A methionine in a helix near the target's C-terminus sits in the middle of this site, with alanine and leucine on either side and a loop proline nearby. The target is a response regulator receiver protein from Candidatus Koribacter versatilis, and the binder is a 113-residue nanobody, numbered sequentially rather than by an antibody scheme. All structures are models, and every effect on binding is predicted from them rather than measured.

Target: MSKQPKILFVEDSIFFRKAVTQTLTNEGFEVQTAATGEEALQRAQNETPDMILLDMMLPRLDGMMVLRILRSGEKTRNIPVIVLSGNAMERDRATAQKLGISHYFRKDASPITELVTTMRAMLGVVA

Starting design: DVQLQASGGGSVQAGGSLRLSCVASQNISSFLSMGWYRQVPGSQRERVALILGFRTKYAGSVEGRFTISRDNAKNSIYLQMNNLKPEDSAVYYCRAYGSKIYWGQGTQVTVSS

The two are predicted to dock like this:
Amino acid sequence: MSKQPKILFVEDSIFFRKAVTQTLTNEGFEVQTAATGEEALQRAQNETPDMILLDMMLPRLDGMMVLRILRSGEKTRNIPVIVLSGNAMERDRATAQKLGISHYFRKDASPITELVTTMRAMLGVVA
Amino acid sequence: DVQLQASGGGSVQAGGSLRLSCVASQNISSFLSMGWYRQVPGSQRERVALILGFRTKYAGSVEGRFTISRDNAKNSIYLQMNNLKPEDSAVYYCRAYGSKIYWGQGTQVTVSS
């Protein structure tokens, strides 16, 4: 019947990546991580996650560029994306929205528990 | 506040088809997700089909037989149910998620052998 939602969490900060991964796993998600944009693109293509959590601050290949590439790929263009931002610039939010993100989450404005609640509601998880 | 009105339920023989409709009182493009759920007495509601952004997801038991779709101009989502089986008999509910979770009233689907 219903399987655990598969999440690709893209984040280069070891501390934040571990904390959010632990929280999501405890909440019933299957979590794969990527620390770089290149790894994120490879995993998104190969694993076809139900949702991507994409940090905009990534080394070398920034999150906006990752998002553009995801939206151009046949296997990845329709994967729901939540953008995570620690410093929300209005221009970056508008650009991400034009690229069809599902939600924009400000890490500095809301606790991780609100992100989890939103993810469960978006994915239609009951109980 | 948002209202969801589900319709299209009824009785049908196994192998038949039904199409459920759910009309929202506001622009459905403002919702983050919409879907169809069903409930048999004594059980929890189960997710049948979901639209999230541009993707659709289905319960394994209905994949290949049911199709969720939407029409933004009519503020509606639909569930096309083909090759119906007695185990599909349930009350079907539409759901939307935006500022909060909204549920429509149920519509009964009964599939006889």

At the start, binder residues L32 and S33 (CDR1), L52 (CDR2) and Y97 (CDR3) surround that methionine, target M122. Binder S33, R95, R47 and Y37 hydrogen-bond to the target backbone from A121 to G124, while CDR2 extends toward target D50 and P80. Each variant is made from the current lead, initially the starting design, and compared with it. All substitutions are in the binder.

L52G: a far worse binder by prediction. The CDR2 leucine rests against target P80, M122 and L123, and with glycine the model finds no reliable pose. Removing the side chain probably leaves this hydrophobic patch unfilled and makes the loop more flexible.

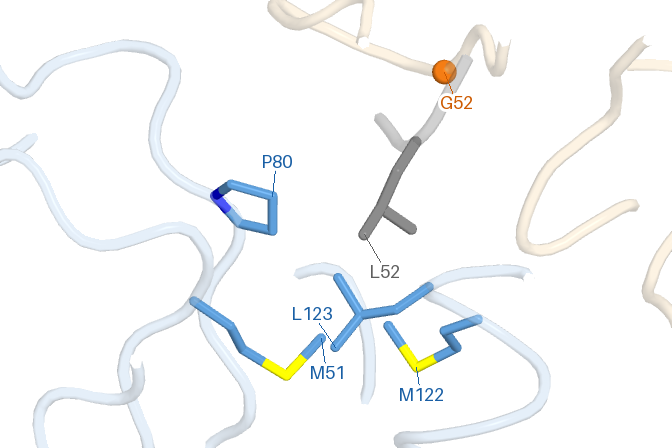
L52G on the lead's pose near target M51, P80, M122 and L123, with the old side chain gray, the new one orange and target residues blue. Each close-up shows one of several predicted models, with close polar atoms joined by dashes; a bond that most other predictions lack is treated as absent in the text.

Grafting L52V onto the current lead leaves its predicted grip on the target about the same. Valine keeps the contacts with target P80 and M122 but no longer reaches L123. A shorter branched side chain apparently covers enough of the patch. The lead retains L52.

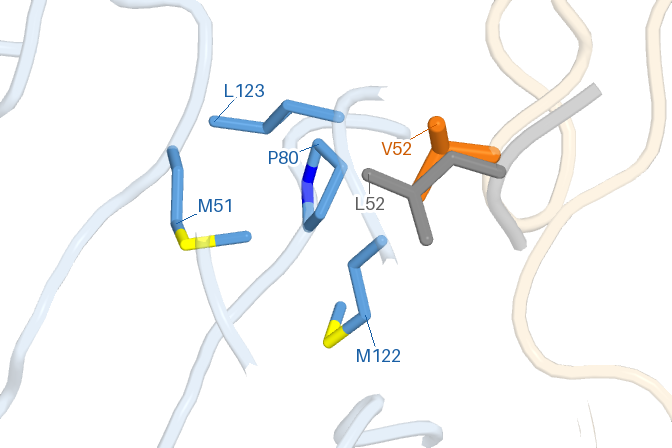
L52V beside target M51, P80, M122 and L123.

In the L32F+L52M+R55K variant, the binder's modelled hold is much weaker. Both leucines normally touch target M122, while R55 in CDR2 lies along target N78, I79 and P80 and hydrogen-bonds to the P49 backbone. Each replacement keeps its chemical class but changes shape, and no dependable complex emerges. The loss cannot be assigned to any one of them.

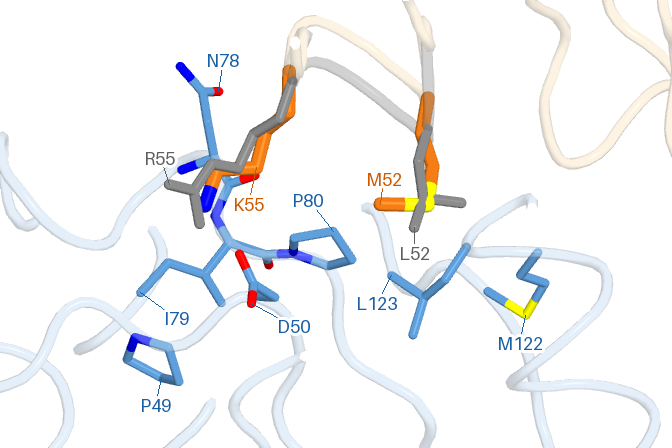
R55K and L52M on the lead's pose, with target P49, D50, N78, P80 and M122.

Carrying G53P, the binder is predicted to be severely impaired relative to the current lead. G53 in CDR2 has no steady contact with the target, so contacts do not explain why the pose becomes uncertain. Proline may forbid a backbone turn that positions the neighboring L52 and F54.

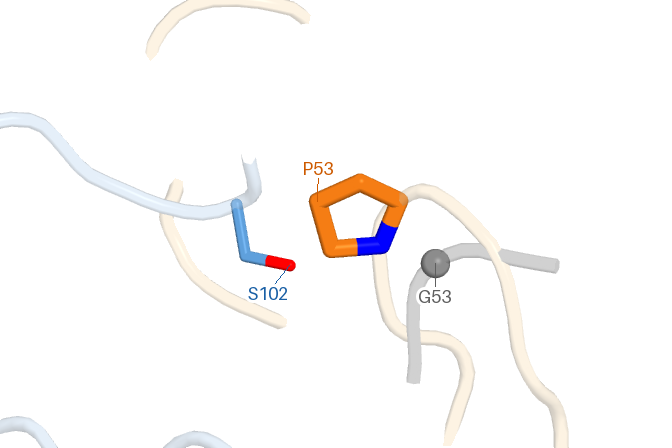
G53P near target S102.

With L32Q+S33G+F54L, predicted binding deteriorates sharply, and the placement of the binder is uncertain. In the lead, L32 and S33 touch target M122, S33 hydrogen-bonds to the backbone of A121 and M122, and F54 leans on target N78. The variant makes one hydrophobic contact polar, removes a hydroxyl and trims a ring, any of which could contribute.

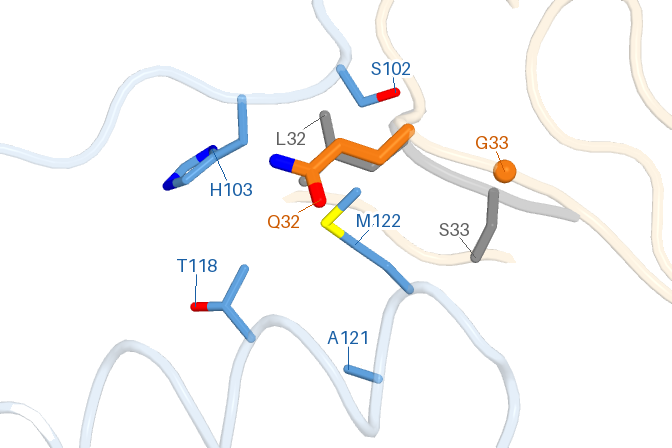
L32Q and S33G on the lead's pose, with target H103, T118, A121 and M122.

Y97M: a much poorer binder in the model. The CDR3 tyrosine lies against target A121 and M122, and methionine yields no trustworthy pose. Hydrophobicity alone seems insufficient here, perhaps because a flexible chain cannot replace a broad, rigid ring against the helix.

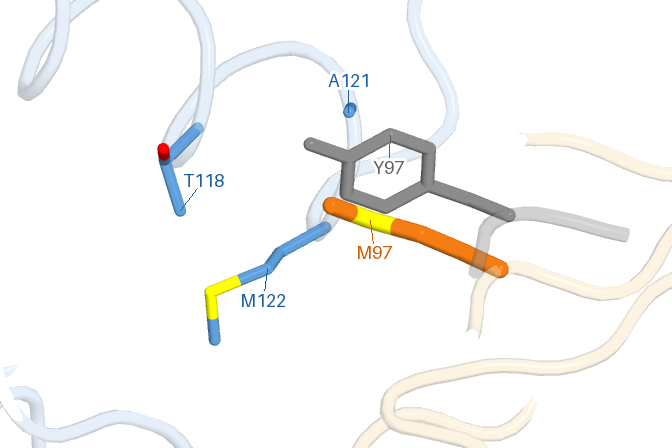
Y97M beside target T118, A121 and M122.

Grafting L50T+L52Y+Y97F onto the current lead greatly loosens its predicted grip. L50 in CDR2, which touches target L123, becomes smaller and more polar. L52 gains a bulky ring at the P80 and M122 patch, and Y97 loses its hydroxyl beside target A121. The model cannot settle on a complex, and the three effects are inseparable.

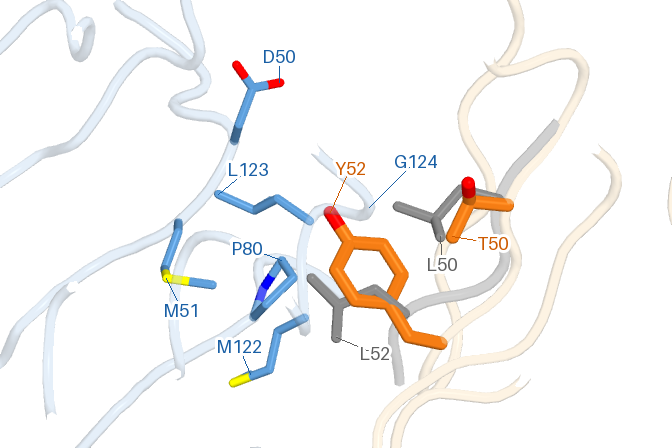
L52Y and L50T on the lead's pose, with target M51, P80, M122 and L123.

In the L32V variant, the computed hold on the target is essentially unchanged. Valine still touches target M122, although neighboring binder S33 loses its packing on M122 and its hydrogen bond to the A121 backbone. Those contacts appear dispensable in this setting. With no clear gain, L32 stays.

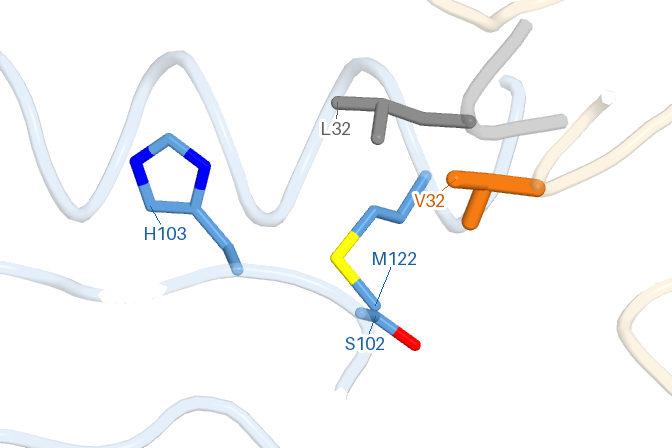
L32V beside target S102, H103 and M122.

Carrying R55Y, the binder is greatly improved in predicted binding. Arginine runs along target N78, I79 and P80 and bonds to the P49 backbone, whereas tyrosine packs against target D50 and P80 and hydrogen-bonds to D50. A rigid ring with a polar tip plausibly suits a proline next to an aspartate. The gain comes even though binder S33 loses its bond to target A121 and binder L52 loses touch with target L123. This variant becomes the current lead.

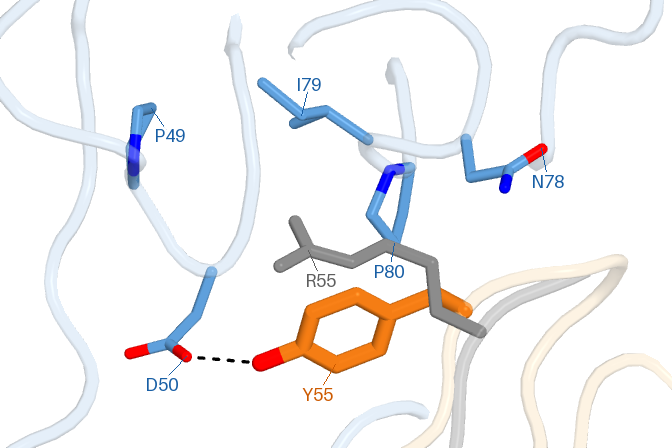
R55Y among target P49, D50, N78, I79 and P80.

For S33G+L52N+Y97E, predicted binding falls far below that of the current lead, with no credible pose. All three original residues touch target M122, and S33 also bonds to its backbone. Losing the serine side chain while adding an amide and a charge probably suits this nonpolar surface poorly, though the individual shares are unknown.

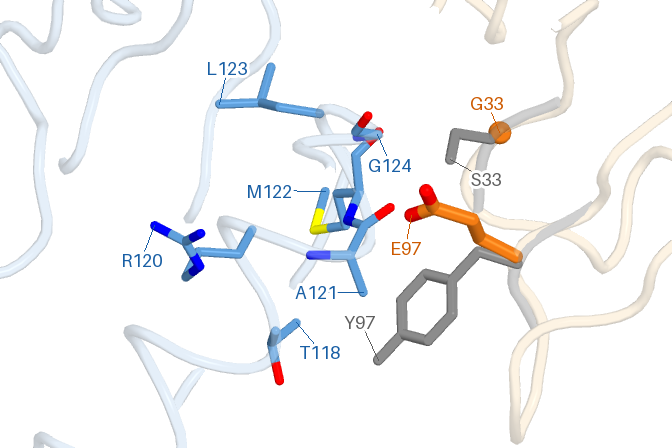
Y97E and S33G on the lead's pose, with target T118, A121, M122 and L123.

I101V: no appreciable change in predicted binding. Isoleucine and valine both merely graze target A121 from CDR3, so one methyl group probably matters little at this edge. The lead keeps I101.

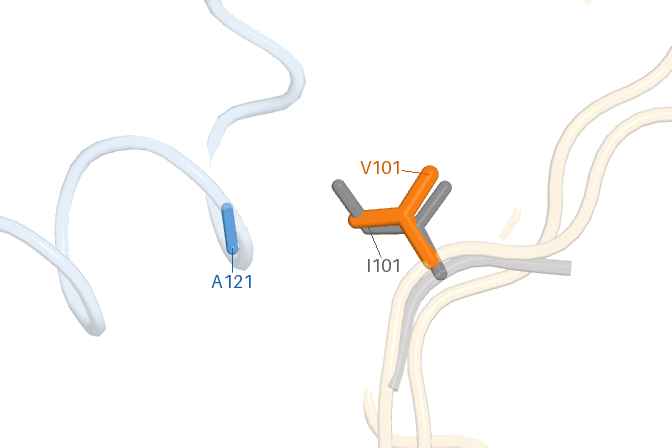
I101V next to target A121.

Grafting S33Y onto the current lead is expected to loosen its grip drastically. Serine sits against target M122 and hydrogen-bonds to its backbone, and with tyrosine the binder has no well-defined placement. The ring is probably too large for a position this close to the target's main chain.

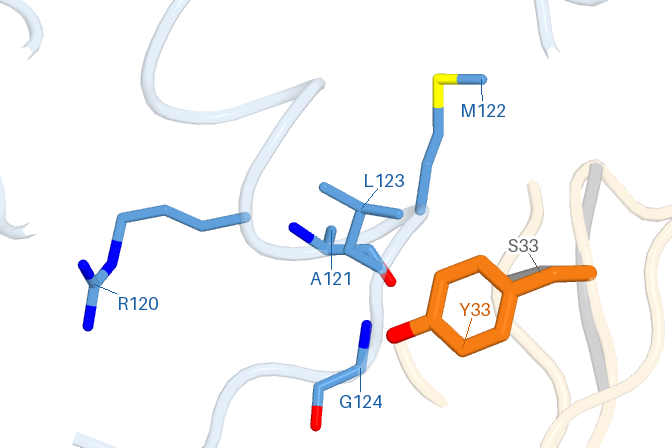
S33Y on the lead's pose, with target R120, A121, M122, L123 and G124.

In the K57Y variant, the predicted hold is far weaker. The CDR2 lysine forms a salt bridge with target D50, while tyrosine makes no lasting contact. Lysine also lies near the like-charged target K3, but the salt bridge appears to be worth much more than relief from that repulsion.

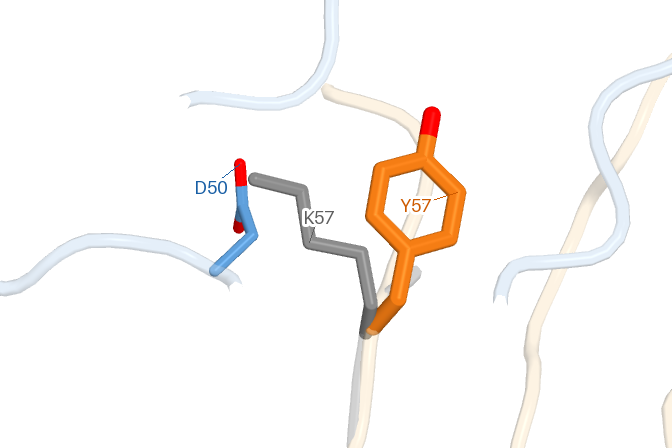
K57Y near target D50.

Carrying I28V+F54N+G98S, the binder is improved in modelled binding relative to the current lead. Positions 28 in CDR1 and 98 in CDR3 make no steady target contact before or after. N54 touches target N78, as phenylalanine does. An amide may suit that polar neighbor, or the other substitutions may adjust the loops, but the contacts do not identify the cause. All three are carried forward as the current lead.

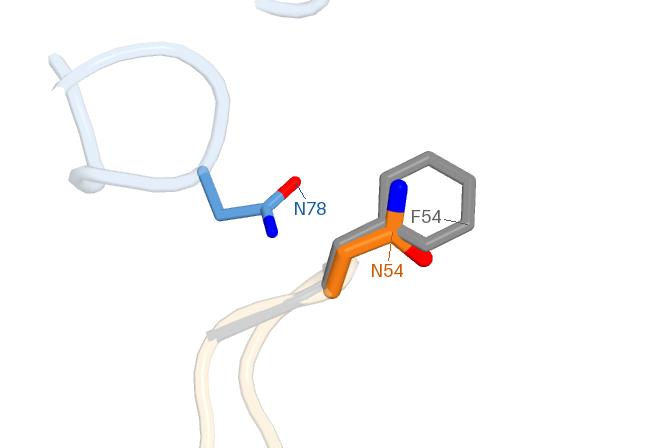
F54N beside target N78.

With Y55P, predicted binding deteriorates. Proline touches target N78, I79 and P80 but gives up the hydrogen bond and packing at D50, and the pose shifts. Binder Y37 loses its contacts with target G124 and V126, while binder L32 gains target H103 and binder R47 reaches target M1 and S2. These new contacts apparently fail to compensate, which supports a role for tyrosine's pairing with D50.

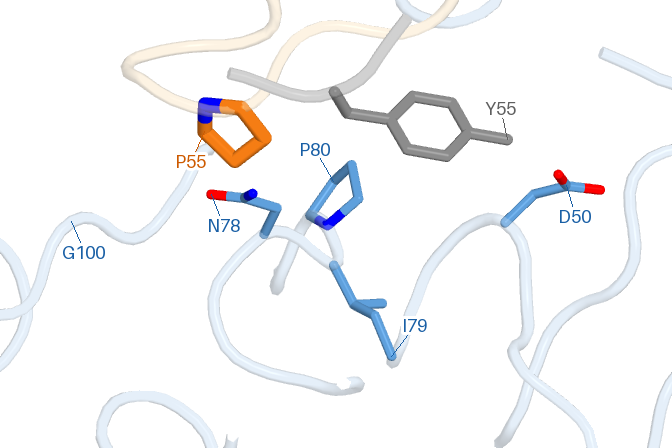
Y55P with target D50, N78, I79, P80 and G100.

L32M+L52E+Y97F: a far poorer binder by computation, with no reliable pose. All three positions contact target M122 in the lead. A carboxylate in place of L52, against target P80 and M122, is a plausible liability, but the flexible methionine and the missing tyrosine hydroxyl are not tested separately.

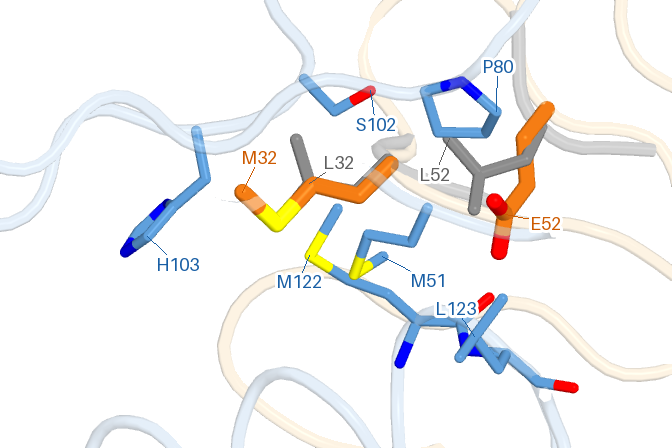
L52E and L32M on the lead's pose, with target M51, P80, H103 and M122.

Grafting L50P onto the current lead sharply loosens its predicted grip. Leucine packs against target L123, which proline only brushes. Beyond the reduced hydrophobic contact, proline may distort the strand leading into CDR2.

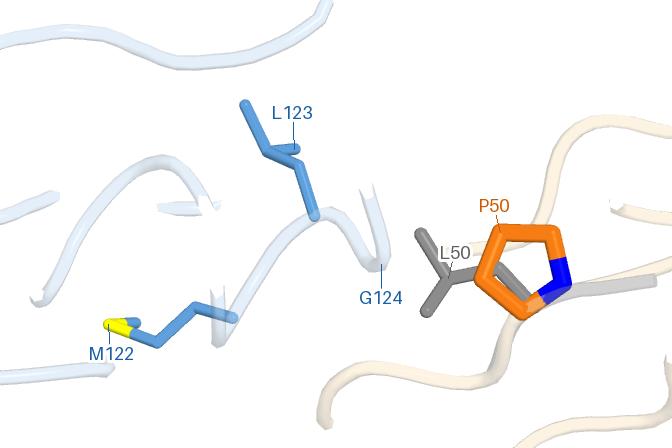
L50P beside target M122, L123 and G124.

In the L32H+S33D+L52W variant, the modelled hold is much weaker and the pose is unresolved. The residues around target M122 become a polar ring, an acid and a very large aromatic. Aspartate could repel backbone carbonyls where serine hydrogen-bonds, and tryptophan could crowd target P80, but neither explanation is isolated.

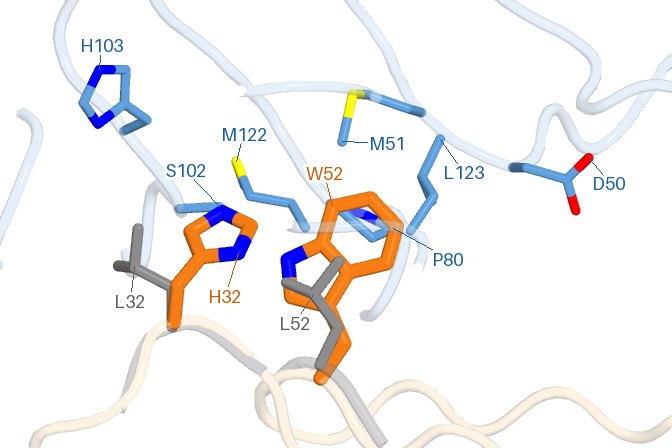
L52W and L32H on the lead's pose, with target M51, P80, H103 and M122.

The best design overall is the start with I28V+F54N+R55Y+G98S. It is predicted to bind far better than the starting design, and its interface is modelled with confidence.

Final design: DVQLQASGGGSVQAGGSLRLSCVASQNVSSFLSMGWYRQVPGSQRERVALILGNYTKYAGSVEGRFTISRDNAKNSIYLQMNNLKPEDSAVYYCRAYSSKIYWGQGTQVTVSS

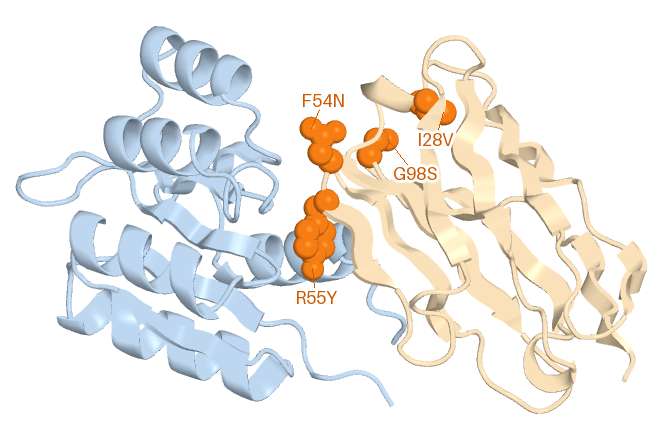
The final complex, with the target pale blue, the binder pale orange and side chains that differ from the start as orange spheres.

For this target, the predictions favor a close-fitting, largely nonpolar cover over P80 and A121 to L123. That means leucine or valine at binder positions 32 and 52, each valine being tested alone, with leucine at 50, a small serine at 33 and tyrosine at 97. Binder Y37, R47 and R95 add hydrogen bonds to the target backbone, though no variant tests them. Target D50 is best served by two partners: Y55, which hydrogen-bonds to it while resting on P80, and K57, which supplies the opposite charge. N54 is favored only as a set with V28 and S98, and position 101 accepts isoleucine or valine.

The predictions argue against glycine at 52, a bulky ring at 33, methionine at 97, loss of the lysine at 57, and proline at 50, 53 or 55. Every variant that changes several residues around target M122 at once also fares much worse in the models, so that cluster is best altered one position at a time.